# Designing Against an HPt Domain, One Replacement at a Time

The most distinctive residue at this site is a histidine. It sits on a target helix among serines and glycines, so the surface around it is low and polar, with little for a large side chain to grip. HPt domains are known for relaying phosphoryl groups through a conserved histidine. The target here is an HPt domain-containing protein from unclassified Duganella, and the binder is a 78-residue helical miniprotein.

Nobody has made or tested any of these binders: the structures and the binding outcomes alike are computed.

Target sequence: MATPVDPAFHDRLQVLRDKYAASVPERMAAIRDALVLCQGSLIPSHIEQLHHALHSVAGSAGSFGLAPLGDEARRIEQMVRGVLEAGAPWFGIEAAIHTLLQWADKDFGAGKIAAHD

Starting binder: PSPLEILEALAQDVSVDPHIIEYLRIMADGLGDRRAPEIHRRLRRVARGDGLSEEEGEEILREVARELVEIMREQARQ

A model of the two together, with the target as the first chain:
């Protein structure tokens, strides 16, 4: 144990984990909004917005105890990169995102997260 | 996961995110190494965004995570 008698350190990390968890609904809304743009028009700028929203979660969630969320975001992010960079089919990405959003809503829905406020 | 495992993961894949930046600040403070002031300067630069692309900010965060891993490993050997 590197800092055995520093409860302020552990408290700071816990506050940070709680803040991250509270931001998950907003992050999912960003992914949903980008998907809606793609559904309206599947153009590179909309696909890039979707990629960015997924990348943000993929590169952060695991650090705050949300590895399953981060891992799924990374898998979908790679599928979206395939569309942008390799001409891979869009097929399957919408279903994967709907599954992700359903998971997040079940685990991080307003009632569950808001109860800590 | 342990703090070392988290830092090792951040060294490989990270996004520029205020929560990640704050995590790295907390770790730099907690380790108490002489390199902390330089680490804090790099983190402030990323937080301000001063002309940095997203990729450049991510590279700086990966470098900071690698430095913190080195510091932790050195302390574990003492």
């Amino acid at each position: 144990m590197a800092t055995p008698v520093d409860p302020a350190f552990h408290d700071r990390l816990q506050v940070l984990r709680d803040k991250y968890a509270a931001s998950v609904p907003e992050r999912m809304a960003a992914i949903r909004d980008a998907l809606v743009l793609c559904q309206g028009s599947l153009i590179p700028s909309h696909i890039e917005q979707l990629h960015h929203a997924l990348h943000s979660v993929a590169g952060s969630a695991g650090s705050f105890g949300l590895a399953p969320l981060g891992d799924e975001a990374r898998r979908i992010e790679q599928m979206v990169r395939g569309v942008l960079e390799a001409g891979a089919p869009w097929f399957g990405i919408e279903a994967a995102i709907h599954t992700l959003l359903q998971w997040a809503d079940k685990d991080f829905g307003a009632g569950k997260i808001a109860a800590h406020d | 996961p342990s703090p070392l495992e988290i830092l090792e993961a951040l060294a490989q894949d990270v996004s520029v995110d205020p929560h990640i930046i704050e995590y790295l600040r907390i770790m730099a403070d907690g380790l108490g190494d002489r390199r902390a002031p330089e680490i804090h300067r790099r983190l402030r630069r990323v937080a301000r965004g001063d002309g940095l692309s997203e990729e450049e900010g991510e590279e700086i965060l990966r470098e900071v995570a690698r430095e913190l891993v080195e510091i932790m490993r050195e302390q574990a050997r003492q």

The histidine is His55 of the target, with Ser56, Gly59 and Ser60 close by. Next to it lies a greasier patch, made of Phe9, Leu13, Leu16, Tyr20 and Phe64, ringed by the basic residues Arg12, Lys19, Arg27 and Arg74.

In the starting model, a binder loop covers the histidine side: Ser15 sits on His55, Ser56 and Gly59, while Asp13 and Asp17 form salt bridges with Arg74 and Arg27. Helix 2 of the binder covers the greasy patch with His19, Ile20, Tyr23, Ile26 and Met27, and its Glu22 and Asp29 pair with Arg12. This starting binder is the first current lead.

## S15T

Would the S15T mutant outcompete the current lead for the target? Plausibly not; the two are predicted to be evenly matched, and the lead stays. Ser15, in the binder's loop, touches His55, Ser56 and Gly59 and hydrogen-bonds to the backbone of Ser56 and, backbone to backbone, with Gly59. Thr15 keeps only the contacts with Ser56 and Gly59. Threonine is still small and polar, which may be why the lost hydrogen bonds carry so little predicted cost.

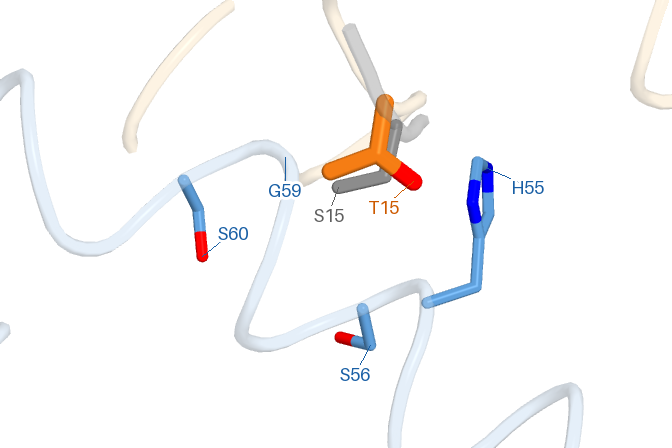
S15T in close-up, with the old side chain in gray, the new one in orange and target residues His55, Ser56, Gly59 and Ser60 in blue. Here and below, any dashes link polar atoms that lie close in one sampled model; a bond that most other predictions lack is treated as absent in the text.

## V14Y

Is the V14Y mutant a stronger binder than the current lead? No, it is predicted to be weaker, and the lead stays. Val14, in the same loop, only grazes the target's His55 and Gly59. The much larger Tyr14 gains nothing from its size, with just a faint touch on Gly59. Meanwhile Ser15 loses its packing against Ser56, and Glu22 loses its salt bridge with Arg12. A bulky ring probably has little to hold beside a glycine, and it may disturb its neighbours.

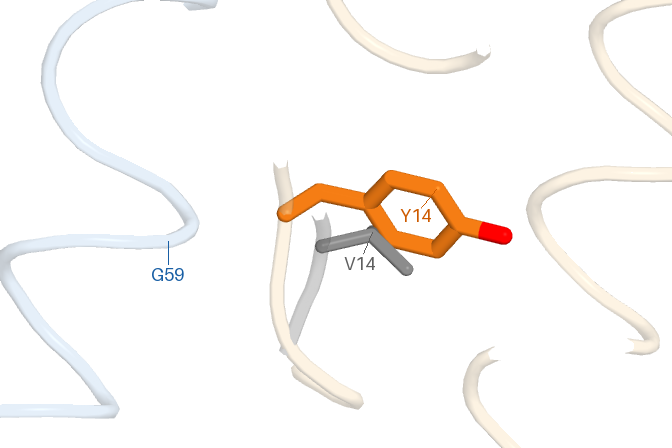
V14Y in close-up, beside target residue Gly59.

## D17Y

Is binding lost with D17Y? Yes, binding is predicted to decline, and by a large margin, so the lead is unchanged. Asp17 sits at the end of the loop, just before helix 2, and forms a salt bridge with the target's Arg27. The model does not place Tyr17 reliably, so its new contacts cannot be described. What is certain is that tyrosine lacks the negative charge that answers Arg27, and that is the likely reason for the drop.

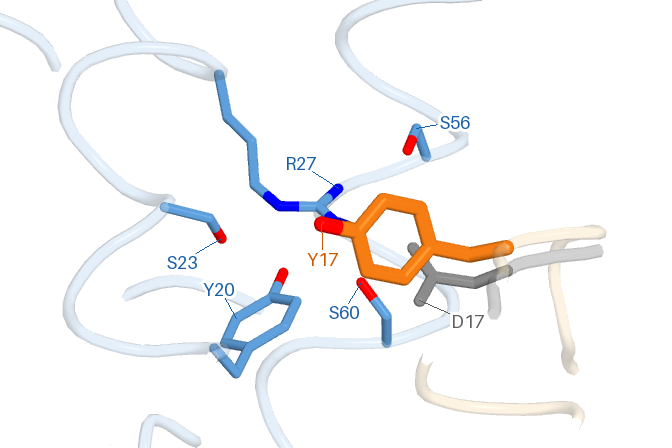
D17Y in close-up, with target residues Tyr20, Ser23, Arg27, Ser56 and Ser60.

## L10V and D17Y

Summarise the binding consequence of the L10V, D17Y mutant for the target. Much reduced binding, according to the prediction, and the lead remains in place. Leu10, on helix 1 of the binder, lightly brushes Gly59 and Ser63, and Asp17 again gives up its salt bridge with Arg27. Neither new side chain is placed with confidence. D17Y alone already gives a large predicted loss, so it could account for this one too; what L10V adds cannot be told.

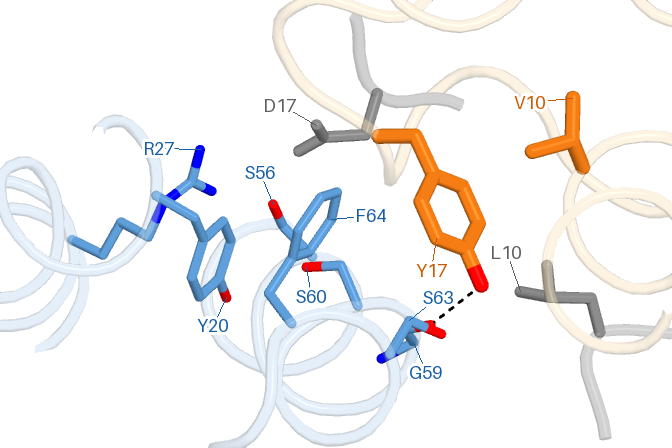
D17Y and L10V in close-up, with target residues Tyr20, Arg27, Ser56, Gly59, Ser60, Ser63 and Phe64.

## S15N and I26F

Imagine a version of this binder that differs from the current lead only by S15N and I26F. How would its affinity for the target compare? It is predicted to be lower, and the lead stays. Asn15 still touches His55 but loses Ser56, Gly59 and both backbone hydrogen bonds. On helix 2, Ile26 contacts Phe9, Arg12 and Leu13; Phe26 swaps Leu13 for Leu16. Around them, Glu22 trades Arg12 for Lys19, Asp29 loses Arg12, and His19 loses Leu16. The weakened charge pairing at Arg12 may contribute, but the two replacements cannot be separated.

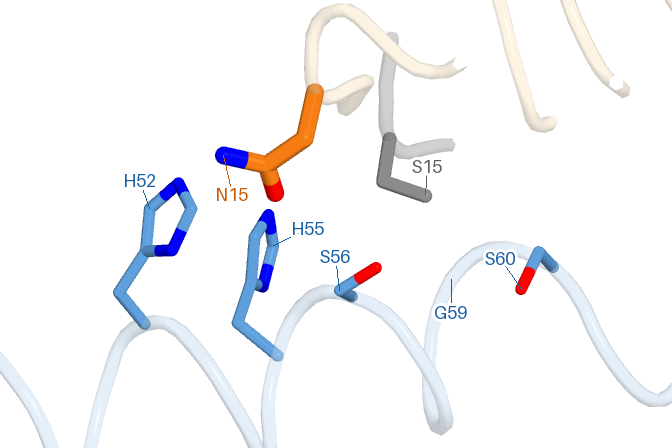
S15N in close-up, with target residues His52, His55, Ser56, Gly59 and Ser60.

## H19V and I26W

Would the H19V, I26W mutant outcompete the current lead for the target? No, plausibly it would lose; the predicted binding is worse, and the lead stays. His19, on helix 2, lies against Leu16, Lys19, Tyr20 and Phe64, and Val19 touches the same four. Trp26 keeps Phe9 and Arg12 but gives up Leu13, which Ile6 picks up instead. Glu22 gains a salt bridge with Lys19, while Asp29 loses the one with Arg12. Valine's unchanged contacts might point to Trp26 as the problem, but this pair alone cannot show it.

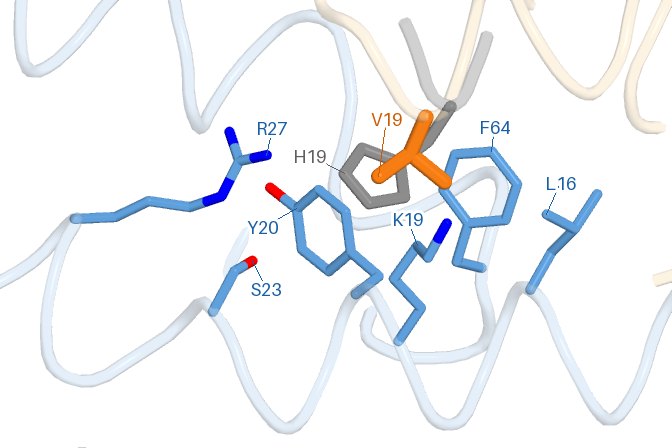
H19V in close-up, with target residues Leu16, Lys19, Tyr20, Ser23, Arg27 and Phe64.

## I26W

Is the I26W mutant a stronger binder than the current lead? No, it is predicted to be far weaker, and the lead stays. Trp26 on its own touches Phe9, Arg12 and Leu16, but not Leu13. Several new contacts appear: Pro1 makes a backbone hydrogen bond to Arg17, Ile6 reaches Leu13, and Glu22 pairs with Lys19. Against that, His19 loses Leu16 and Asp29 loses Arg12. Tryptophan is greasy enough for this patch, so its size is the likelier fault.

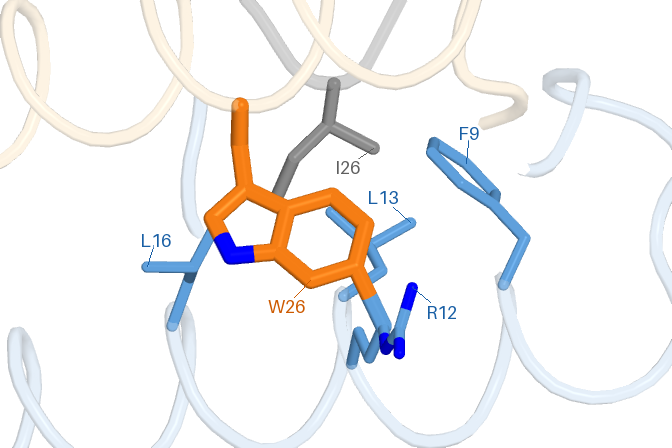
I26W in close-up, with target residues Phe9, Arg12, Leu13 and Leu16.

## L4E

Is binding lost with L4E? No, the prediction is a gain, and L4E is carried forward into a new current lead. Leu4, near the start of helix 1, has no lasting contact with the target. Glu4 does little more, only grazing Met1, while Asp13 now also rests against Arg74, its salt-bridge partner. These contacts are too slight to explain the improvement.

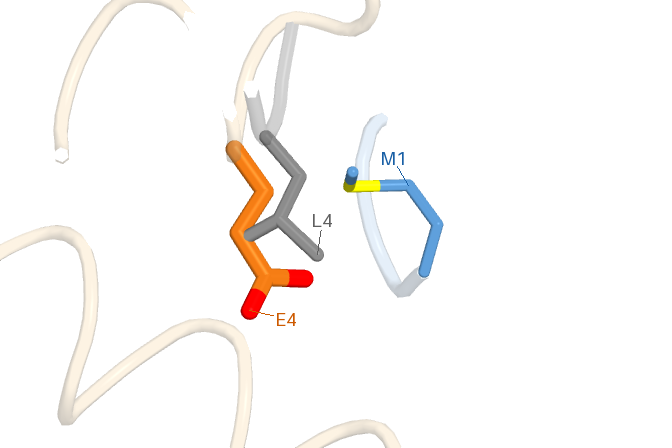
L4E in close-up, beside target residue Met1.

## G30Y

Summarise the binding consequence of the G30Y mutant for the target. Enhanced binding, by prediction, so G30Y joins L4E in the new current lead. Gly30, at the far end of helix 2, has no side chain to offer and only just meets Phe9. Tyr30 lies against both Phe9 and Pro4, the latter in the target's N-terminal loop. Asp13 loses its packing against Arg74. An aromatic ring beside phenylalanine and proline probably buries greasy surface that glycine leaves open.

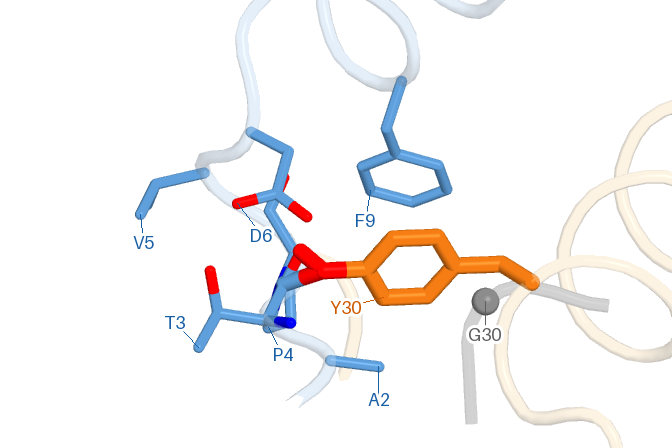
G30Y in close-up, with target residues Ala2, Thr3, Pro4, Val5, Asp6 and Phe9.

## H19M

Imagine a version of this binder that differs from the current lead only by H19M. How would its affinity for the target compare? It is expected to be lower, and the lead stays. In this lead, His19 touches Leu16, Lys19, Tyr20 and Phe64 and also hydrogen-bonds to Arg27. Met19 keeps all four packing contacts but not the hydrogen bond, and a new one from Asp17 to Ser56 does not make up the difference. The lost polar link to Arg27 is the probable cause, since methionine is greasy enough for the rest.

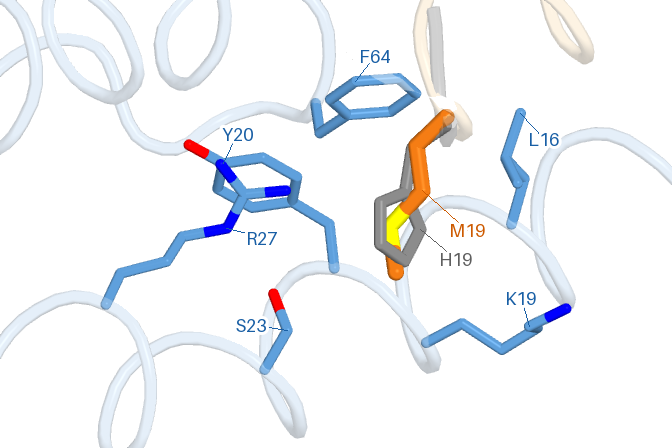
H19M in close-up, with target residues Leu16, Lys19, Tyr20, Ser23, Arg27 and Phe64.

## H19D and E58N

Would the H19D, E58N mutant outcompete the current lead for the target? No, it would plausibly lose, with weaker predicted binding, and the lead stays. Asp19 forms salt bridges with Lys19 and Arg27 and still touches Leu16, Tyr20 and Phe64. On helix 4, Glu58 hydrogen-bonds to His55, while Asn58 has no lasting contact. Ser15 also loses its packing on Ser56 and its hydrogen bonds with Ser56 and Gly59. The new salt bridges evidently do not offset the whole set of changes, though the share of each replacement is unknown.

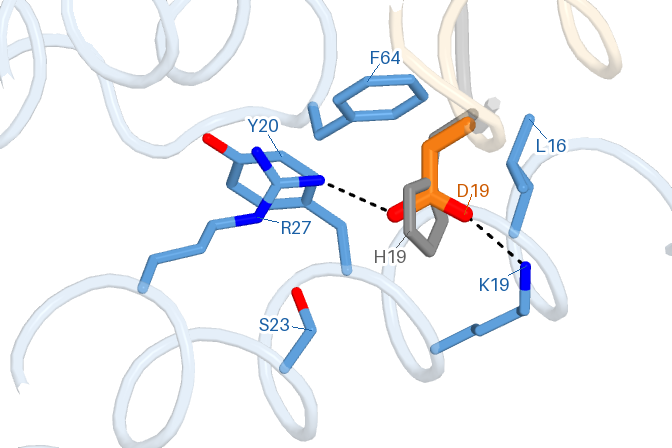
H19D in close-up, with target residues Leu16, Lys19, Tyr20, Ser23, Arg27 and Phe64.

## E22Q

Is the E22Q mutant a stronger binder than the current lead? No, the two are predicted to be equivalent, and the lead stays. In this lead's model, Glu22 on helix 2 rests on Leu16 without a salt bridge to Arg12. Gln22 rests on Leu16 in the same way, and Gln75, elsewhere in the binder, gains a hydrogen bond to Thr3. With no charge pair to lose here, removing the charge probably matters little.

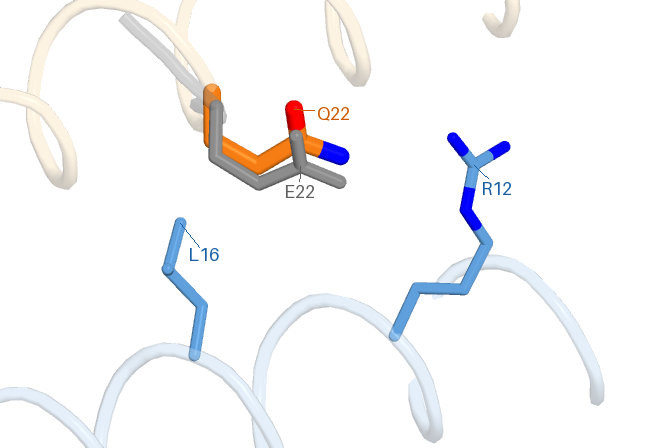
E22Q in close-up, with target residues Arg12 and Leu16.

## P3V and D17M

Is binding lost with P3V and D17M? Yes, binding is predicted to decline, and the lead stays. Pro3, on helix 1, sits against Phe9, which Val3 hardly reaches. Asp17 pairs with Arg27 and touches Ser60; Met17 touches Tyr20, Arg27, Ser56 and Ser60 but has no charge. The backbone of Val14 gains a hydrogen bond to His55. Losing the negative charge opposite Arg27 is a likely contributor, though P3V may share the blame.

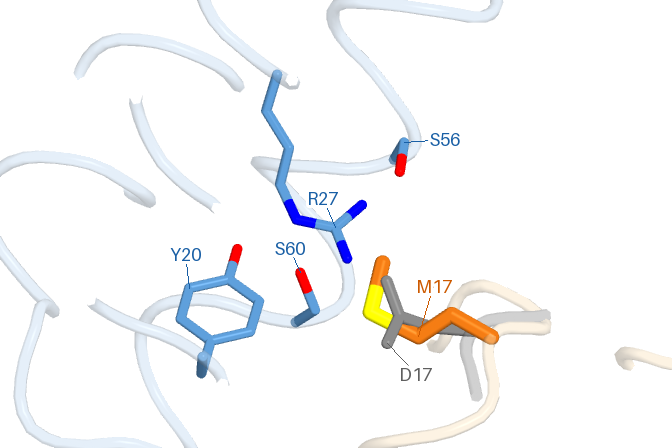
D17M in close-up, with target residues Tyr20, Arg27, Ser56 and Ser60.

## I6K and Y23R

Summarise the binding consequence of the I6K, Y23R mutant for the target. Greatly reduced binding is predicted, and the lead stays. Ile6, on helix 1, lies on Ser63, and Tyr23, on helix 2, covers Leu13, Leu16 and Phe64. Neither Lys6 nor Arg23 has a position the model can vouch for. Positive charges are probably poor replacements for greasy side chains here, but the two effects cannot be told apart.

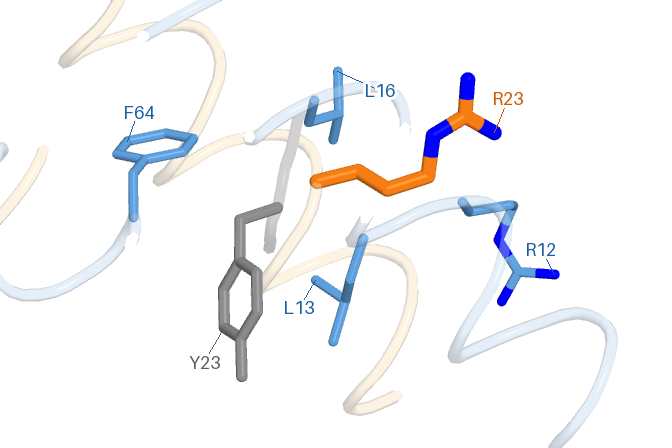
Y23R in close-up, with target residues Arg12, Leu13, Leu16 and Phe64.

## P3H and S15P

Imagine a version of this binder that differs from the current lead only by P3H and S15P. How would its affinity for the target compare? It is predicted to be higher, so both replacements join L4E and G30Y in the new current lead. His3 keeps the contact with Phe9. Pro15 keeps Ser56 and Gly59 but loses the hydrogen bonds Ser15 made with them. Nearby, Ile26 gains Leu16, Tyr23 loses it, and Asp17 no longer touches Ser60. The contacts do not explain the gain, nor show which replacement brings it.

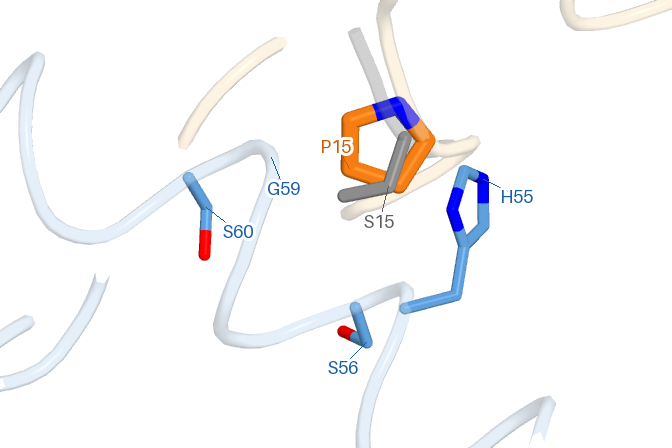
S15P in close-up, with target residues His55, Ser56, Gly59 and Ser60.

## Y30Q

Would the Y30Q mutant outcompete the current lead for the target? Plausibly not; they are predicted to be evenly matched, and the lead stays. Tyr30 now touches Ala2 and Phe9, and Gln30 keeps only Phe9. The retained contact with Phe9 may be enough, which suggests that an aromatic ring is not essential here.

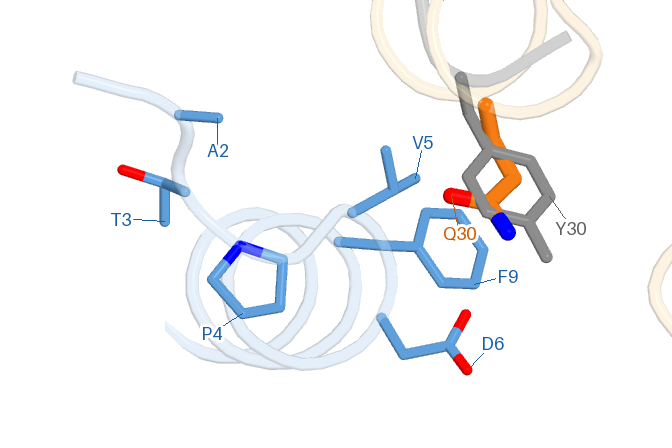
Y30Q in close-up, with target residues Ala2, Thr3, Pro4, Val5, Asp6 and Phe9.

## D17E

Is the D17E mutant a stronger binder than the current lead? No, it is predicted to be equivalent, and the lead stays. Asp17 pairs with Arg27 and hydrogen-bonds to Ser56. The longer Glu17 loses Ser56 but keeps the salt bridge and packs along Arg27 as well. The preserved negative charge is the likely reason that little changes.

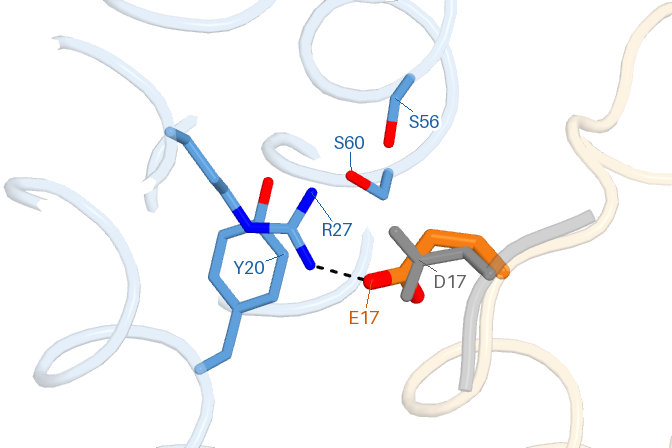
D17E in close-up, with target residues Tyr20, Arg27, Ser56 and Ser60.

## I26L and Q78N

Is binding lost with I26L and Q78N? No, it is predicted to be preserved, with no advantage over the lead, which stays. Ile26 touches Phe9, Arg12, Leu13 and Leu16, and Leu26 keeps all but Leu13. Residue 78, at the binder's C-terminus, has no lasting contact either way. Glu22 and Asp29 both lose their salt bridges with Arg12, yet the predicted outcome holds. Leucine's similar size and greasiness may be what keeps it level.

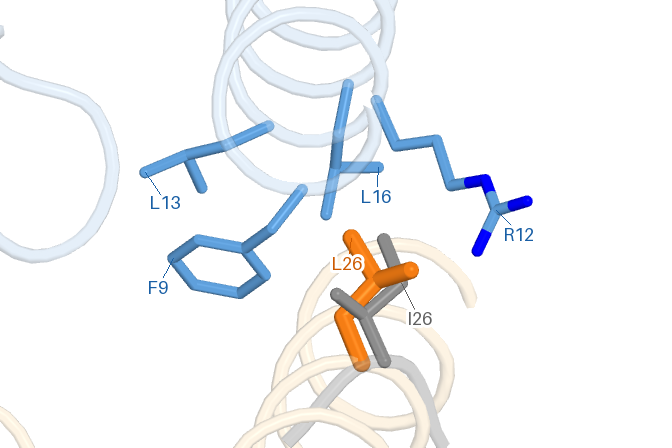
I26L in close-up, with target residues Phe9, Arg12, Leu13 and Leu16.

## The final design

The best design overall is the lead that carries P3H, L4E, S15P and G30Y. It is predicted to bind far better than the starting binder, and its modelled interface is confident.

Final binder: PSHEEILEALAQDVPVDPHIIEYLRIMADYLGDRRAPEIHRRLRRVARGDGLSEEEGEEILREVARELVEIMREQARQ

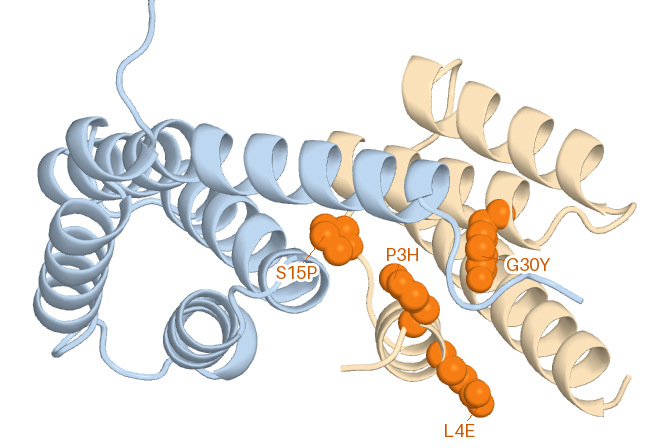
The whole final complex, with the target in pale blue, the binder in pale orange and the side chains that differ from the start as orange spheres.

## What this target wants from a binder

The predictions favor a negative charge at binder position 17, facing Arg27. Aspartate and glutamate come out level, while tyrosine is much worse and methionine, tried alongside P3V, is also worse. Position 19 favors histidine, which combines packing on the Leu16, Tyr20 and Phe64 patch with a hydrogen bond to Arg27. Methionine keeps the packing and still does worse; valine and aspartate also lose, but only in company with other replacements.

Position 26 wants a mid-sized greasy side chain against Phe9, Arg12 and Leu16. Isoleucine serves, leucine looks equal in its pairing with Q78N, and tryptophan is too much. Tyr23 and Ile6 are best left greasy, with the caution that their replacements were only tried together. Position 30 gains from a side chain that reaches Phe9, whether tyrosine or glutamine.

Near His55, Ser56 and Gly59, the loop favors compact residues. Serine and threonine are level at position 15, proline arrives with a gain shared with P3H, and a tyrosine at position 14 costs binding. The Arg12 salt bridges look less decisive, since they can vanish without a predicted penalty. Above all, the predictions advise against giving up the acid opposite Arg27, forcing large rings into tight spots, or putting positive charge on the greasy patch.